Interviewer: The target is a winged helix-turn-helix transcriptional regulator from Bacillaceae: MAHPYENMNKYWTDIYYHLHYEHKEKLTHQTIRILQHIEKTSQTGINELAEKMDVSQNTASEHVKRLMTKKYVRKQRDVVDERKVILTLTELGQEVLYRNTSLDEEKLQAIMEKLEERDQKKILEGLQLLSEAVQHVRPN

The starting nanobody, numbered sequentially along its chain, is: EVKLVESGGGLVQPGGSLRLSCAASGSIYSFYEMGWYRQTPGKQRDLVADILIDGTTYYGDSVKGRFTISRDNTKNTVYLQMNSLKPEDTAVYYCYGDDPLFRQYWGQGTQVTVSS

Modelled complex:
């Protein structure tokens, strides 16, 4: 029966639609994926990024240039191999990524506090179980 | 089911112009982002142009100044005006869309050939 998982998708989209942060600056979804990859990967180079995005190195470089201009990403030389350039998020880049991928915790708290404590615990425990379960799945 | 359908490709001489269009059907959402990528055989896709729902545009370096992207949000349609075409612009051009729920859609591609 496939409807439980379709319902879960509906629940997530409803939750995100109503509880996401208000954005002052919109990013392309491709740049959000780039920021996520850089955050999760300790040594992201331009070649690796191009492969992850399934685009040419030129296109990946153009995205990186744009993100550096906005001061979300910086380049630095690898300490071990100075021929390698690695990408890291700035503090501003981390903040922008968080706001474009997260629920607004103040809005979330306001909604959760309207629920009985038993139901609050159910929601938290359910999300925690799924969050722990996905740790064994490779990110796309 | 969401589908993106490109049109407007073809054969053109160097220095000529073409206008591509891509219409989305089957989506109940306006796309947050629409754009064009191109690909030659044996190579990876290159960004040509990208446009956000608020009208913000981005261009690949090789087409900046020659190509213009625009969109009609009420029709979920994106357009690419290609001027001053060069042989190196020869490629399959793919329409791309991304909806508010981070779901990606690709068209089947339309061939553009620039040859004297």
């Amino acid at each position: 029966m496939a409807h439980p998982y379709e319902n879960m998708n509906k629940y997530w989209t409803d939750i995100y639609y109503h509880l996401h942060y208000e954005h002052k600056e919109k990013l392309t979804h491709q740049t959000i994926r780039i920021l996520q990859h850089i955050e999760k990967t300790s040594q992201t180079g331009i070649n690796e990024l191009a492969e992850k995005m399934d685009v040419s190195q030129n296109t990946a470089s153009e995205h990186v240039k744009r993100l550096m201009t906005k001061k979300y990403v910086r380049k630095q030389r690898d300490v071990v191999d100075e021929r390698k350039v690695i990408l890291t998020l700035t503090e501003l880049g981390q903040e922008v990524l968080y706001r474009n991928t997260s629920l607004d915790e103040e809005k979330l708290q306001a909604i959760m506090e309207k629920l009985e404590e038993r139901d609050q615990k159910k929601i938290l425990e359910g999300l925690q179980l799924l969050s722990e379960a996905v740790q064994h799945v490779r990110p796309n | 089911e969401v589908k993106l359908v490109e049109s407007g490709g073809g054969l053109v001489q160097p220095g000529g112009s073409l206008r591509l269009s891509c219409a989305a059907s089957g989506s109940i959402y306006s796309f947050y982002e629409m754009g064009w990528y191109r690909q030659t055989p044996g190579k990876q896709r290159d960004l040509v142009a990208d446009i956000l729902i608020d009208g913000t545009t981005y261009y690949g370096d090789s087409v900046k100044g020659r190509f213009t992207i625009s969109r009609d949000n009420t029709k979920n349609t994106v357009y690419l005006q290609m001027n001053s075409l060069k042989p190196e612009d020869t490629a399959v051009y793919y329409c791309y869309g991304d909806d508010p729920l981070f779901r990606q859609y690709w068209g089947q591609g339309t061939q553009v050939t620039v040859s004297s």

Designer: All the structures and outcomes here are computed predictions, untested by experiment.

Interviewer: What happens with L52H and Y58W together in the binder's CDR2?

Designer: Predicted affinity decreases sharply. In the starting design, our baseline, both residues rest against target T28, and Y58 also meets target R66. The mutant has no reliable docking arrangement. The new rings may fit poorly, but I cannot separate their effects.

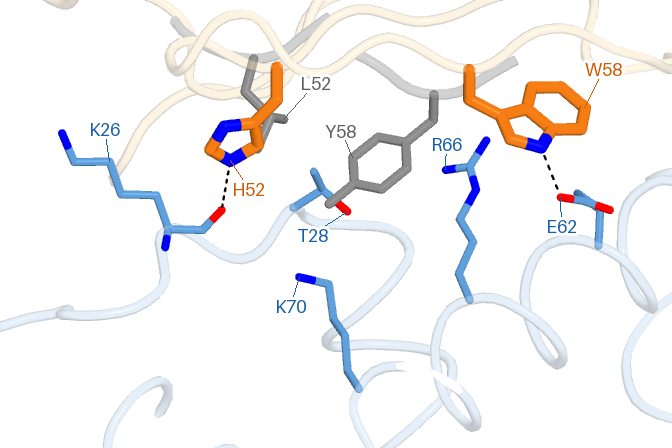
L52H and Y58W near target K26, T28 and R66, with old side chains gray, new ones orange and target residues blue. Only one of the repeated predictions is pictured each time, with dashes for its possible hydrogen bonds; the text follows the consensus of the predictions, so the two can differ.

Interviewer: What about Y96N, at the base of CDR3?

Designer: That mutant is expected to be a much weaker binder. Y96 only grazes target Q30 and R33, so its contacts hardly explain why a convincing complex no longer forms in the model. The ring might support the nanobody's own structure.

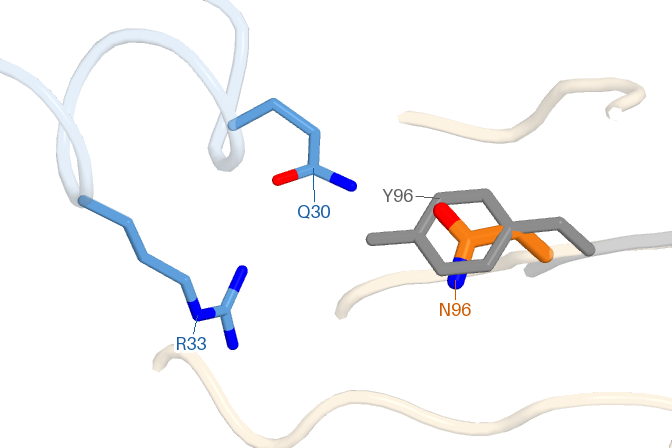
Y96N with target Q30 and R33.

Interviewer: And E33Q in CDR1 with L101Y in CDR3?

Designer: The pair is expected to reduce affinity greatly. Binder E33 lies against target T28 and hydrogen bonds to the backbone of H29, while binder L101 touches target T13. The mutant's placement is uncertain, and either the lost charge or the added bulk could be responsible.

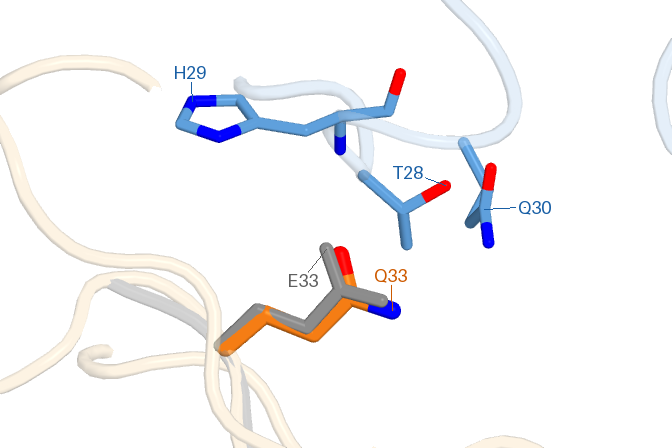
E33Q overlaid on the baseline pose, with target T28, H29 and Q30.

Interviewer: How do Y58F and F102G fare?

Designer: This mutant is predicted to bind far more weakly, with no dependable pose. Binder F102, in CDR3, nestles against target H29 and I32, and its backbone hydrogen bonds to target R33. Glycine removes the ring and adds flexibility, a plausible cause, though losing the Y58 hydroxyl may also matter.

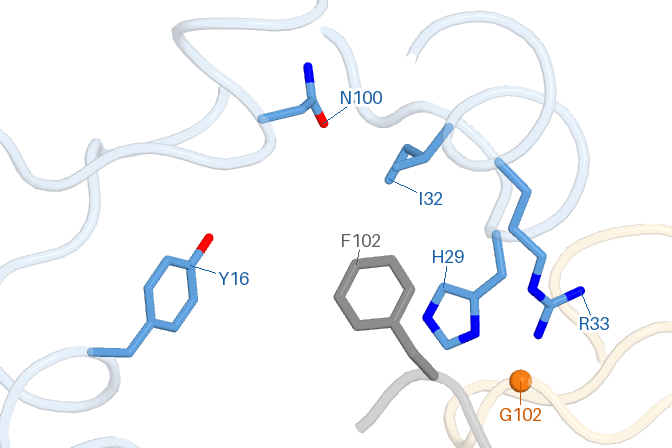
F102G with target Y16, H29, I32 and R33.

Interviewer: What does L52D do on its own?

Designer: Predicted affinity decreases steeply, and the binding mode becomes unclear. Leucine offers target T28 a nonpolar surface. Aspartate is shorter and charged, and would probably be costly to shield from water there.

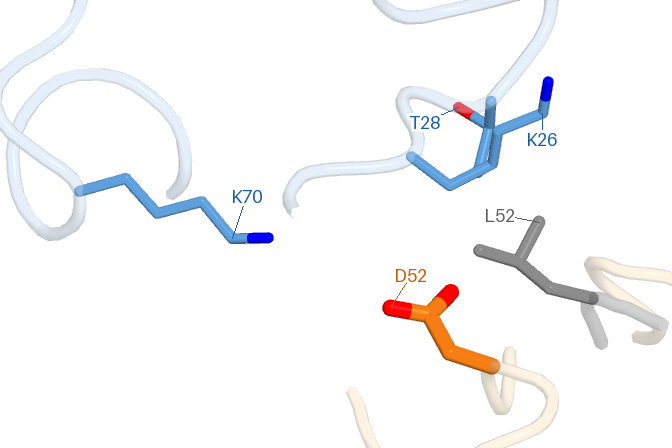
L52D with target K26, T28 and K70.

Interviewer: What about P100Y in CDR3?

Designer: It is expected to enhance affinity. Proline only brushes target H29, whereas tyrosine reaches target Y16, Y17 and H20, a patch of rings that seems to suit an aromatic partner. Elsewhere, binder Y37 and D46 gain hydrogen bonds to target Q30 and T59 respectively, and binder L52 meets target L27. This mutant becomes the baseline.

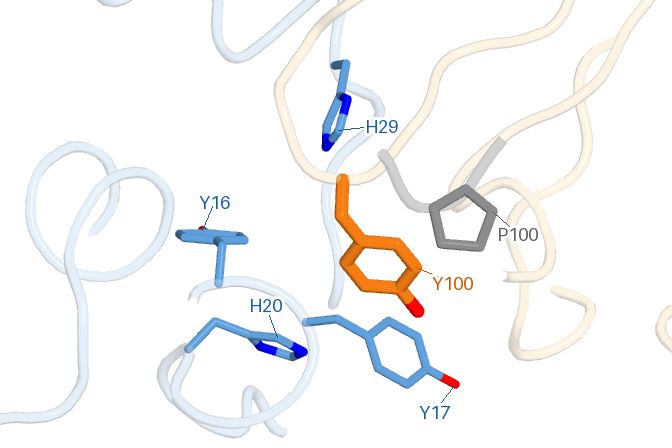
P100Y with target Y16, Y17, H20 and H29.

Interviewer: On that baseline, what does Y58R do?

Designer: The mutant is expected to be a far weaker binder, and it cannot be placed with confidence. The tyrosine sits against target T28 and R66, so arginine could bring two positive charges together. Repulsion would not explain the earlier tryptophan and phenylalanine mutants, though. A specific fit for tyrosine agrees with all three, but only this one isolates the position.

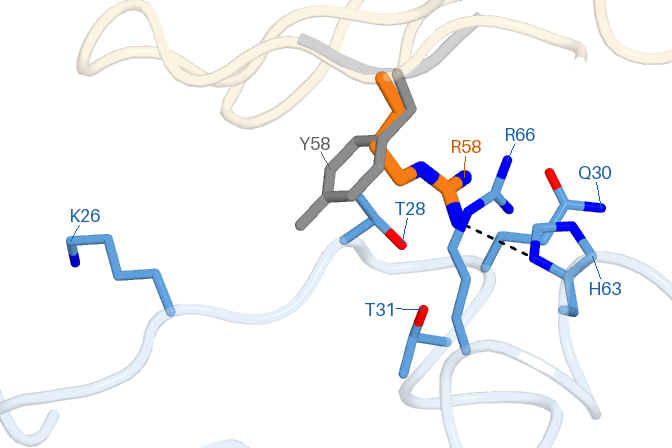
Y58R with target K26, T28, H63 and R66.

Interviewer: And D54E in CDR2, combined with L101I?

Designer: That mutant is predicted to bind more tightly, and both substitutions carry forward. Binder position 54 stays against target K26, now with a longer acidic side chain. Where L101 touches target W12, T13 and Y16, isoleucine keeps W12 and T13, and binder R103 picks up target N9. These contacts do not clearly explain the gain, and neither substitution can take the credit alone.

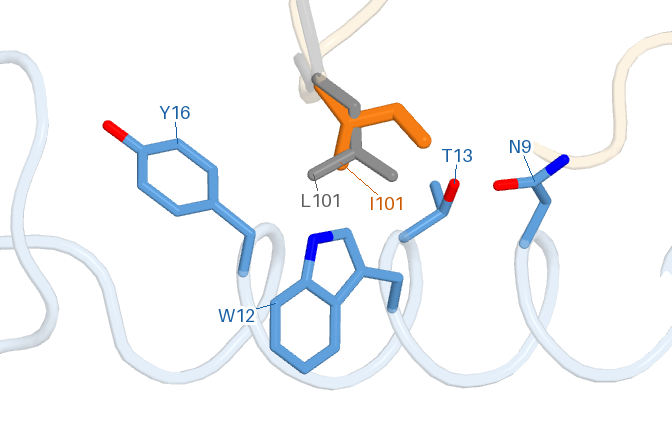
L101I with target N9, W12, T13 and Y16.

Interviewer: What comes of Y29F in CDR1 with I101A?

Designer: Predicted affinity decreases greatly. Binder Y29 lies along target T13, D14 and Y17 and hydrogen bonds to D14, but phenylalanine lacks the hydroxyl and merely skims T13. Alanine at 101 keeps target T13 but loses W12, and binder I28 leaves target K10. Both substitutions plausibly loosen the hold on the same helix, despite new contacts from binder Y96 and F102 to target Q30 and Y16 respectively.

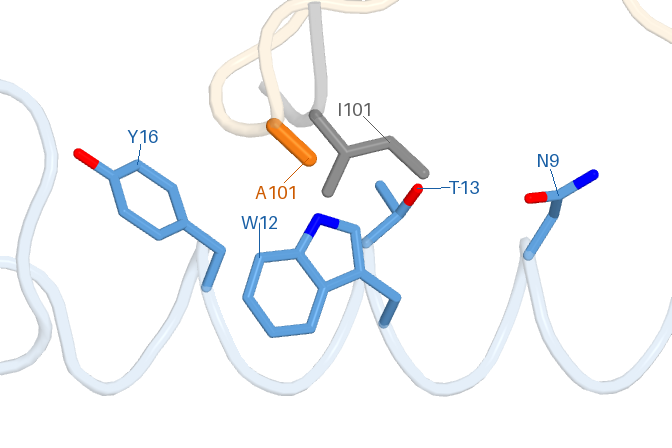
I101A with target N9, W12, T13 and Y16.

Interviewer: How about D98N in CDR3?

Designer: It is expected to reduce affinity markedly. Asparagine still touches and hydrogen bonds to target H29, but it cannot keep the salt bridge to target R33, which suggests the charge matters. Binder D50 gains a contact with target T28, but binder D46 and D99 lose hydrogen bonds, and I28 parts from target K10.

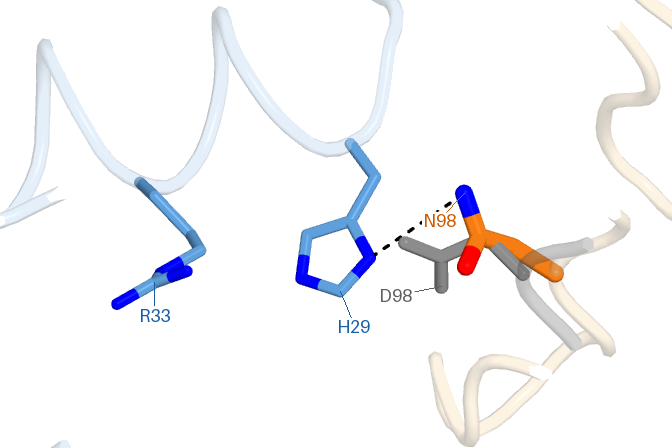
D98N with target H29 and R33.

Interviewer: And Y32S in CDR1 together with F102H?

Designer: The mutant is predicted to bind much more weakly and has no well-defined pose. In the baseline, both rings flank target H29, with Y32 also touching target K26 and hydrogen bonding to the backbone of L27. A small serine and a more polar histidine probably disrupt that packing, in unknown proportions.

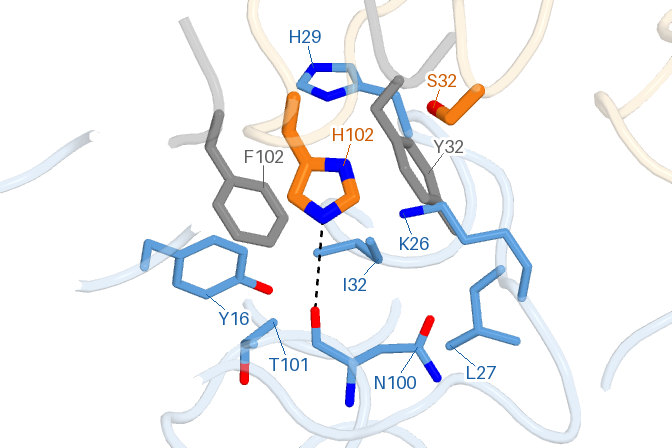
Y32S and F102H with target K26, L27, H29 and I32.

Interviewer: What does E54L do?

Designer: Predicted affinity decreases a great deal, and no trustworthy arrangement emerges. Both aspartate and glutamate sit against target K26, so this position probably benefits from a negative charge beside the lysine, which leucine cannot supply.

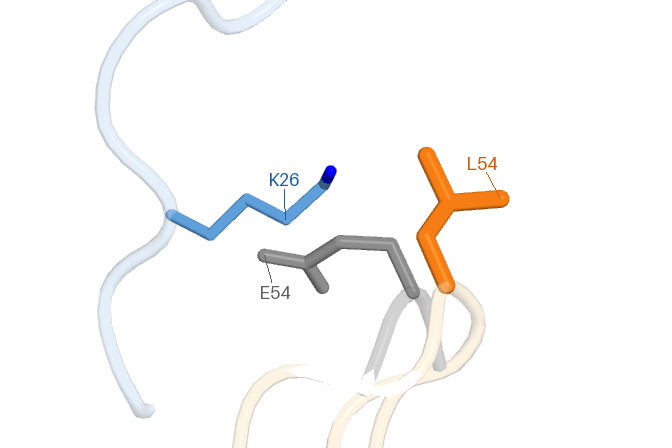
E54L with target K26.

Interviewer: What about Y100N with R103M, both in CDR3?

Designer: This is expected to be a much weaker binder, with its position on the target unresolved. In the baseline, Y100 leans on target Y16 and Y17, and R103 on target N9. Losing the ring is a likely cause given the P100Y result, but R103M may contribute.

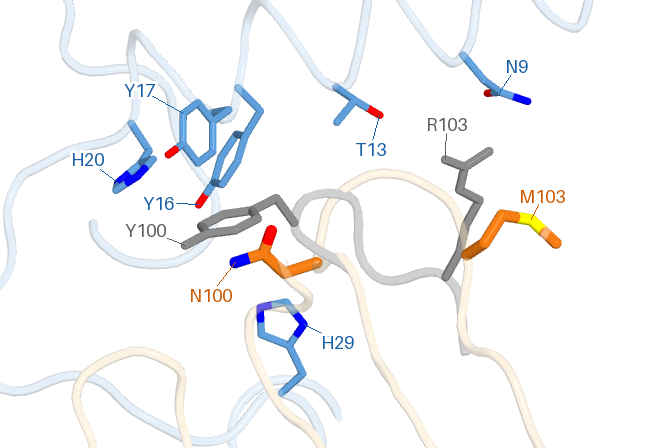
Y100N and R103M overlaid on the baseline pose, with target N9, Y16, Y17 and H20.

Interviewer: And Y29F paired with L52I?

Designer: Together they are expected to reduce affinity severely. Binder Y29 holds target T13, D14 and Y17, and binder L52 spans target K26, L27 and T28, yet neither replacement keeps a consistent contact. Binder Y32 gains target T28, but binder I28, Y59 and Y100 also lose interactions. Both Y29F mutants fare poorly, hinting that the hydroxyl matters, although neither tests it alone.

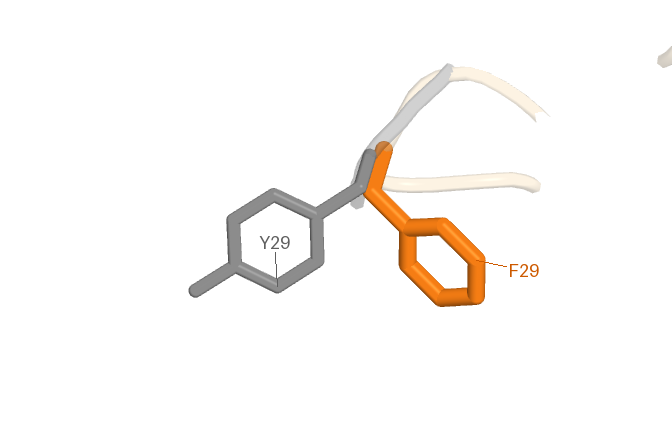
Y29F with the baseline binder overlaid on the mutant's pose and no target residue near enough to draw.

Interviewer: What happens with E33D?

Designer: Predicted affinity increases, and the substitution is kept. Aspartate retains the charge, the contact with target T28 and the hydrogen bond to the backbone of target H29. Nearby, binder Y32 gains a hydrogen bond to target H23, binder D50 meets target T28, and binder E54 forms a salt bridge with target K26, while binder R103 loses target N9. The shorter side chain may let its neighbours settle closer to this target loop.

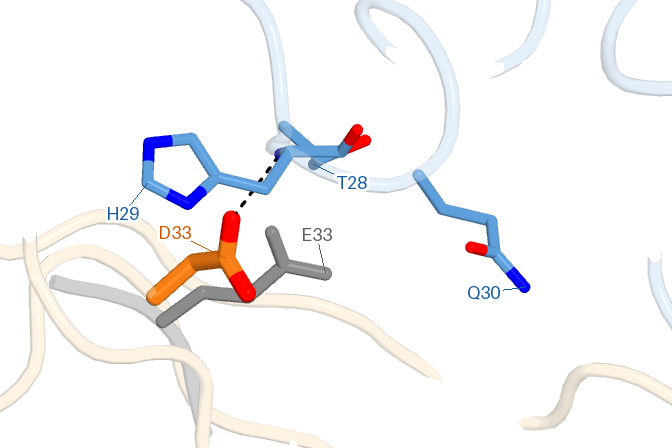
E33D with target T28, H29 and Q30.

Interviewer: Which design is best overall?

Designer: The one carrying E33D, D54E, P100Y and L101I, which is predicted to bind far more tightly than the start: EVKLVESGGGLVQPGGSLRLSCAASGSIYSFYDMGWYRQTPGKQRDLVADILIEGTTYYGDSVKGRFTISRDNTKNTVYLQMNSLKPEDTAVYYCYGDDYIFRQYWGQGTQVTVSS

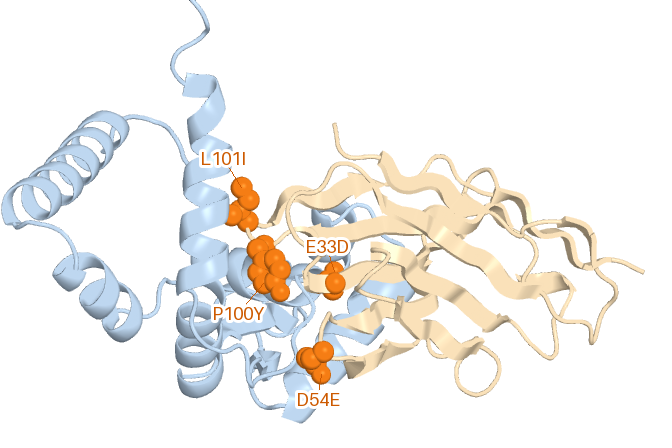
The final complex, with the target pale blue, the binder pale orange and the E33D, D54E, P100Y and L101I side chains as orange spheres.

Interviewer: So what does this target want from a binder?

Designer: The predictions favor acidic binder residues at three sites: D98 facing target R33, E54 facing target K26, and a short D33 at the backbone of target H29. They favor an aromatic Y100 against target Y16, Y17 and H20, a nonpolar L52 along target K26 to T28, and Y58 by target T28 and R66.

On the less direct evidence of paired substitutions, they also favor binder Y29 bonding to target D14, I101 against target W12 and T13, and the Y32 and F102 rings around target H29. Binder framework residues 44 to 47 hold target V55, S56 and T59, though no mutant probes them.

They argue against neutralizing those acids, shrinking the aromatic and nonpolar side chains, or introducing a negative charge at binder position 52 or a positive one at 58.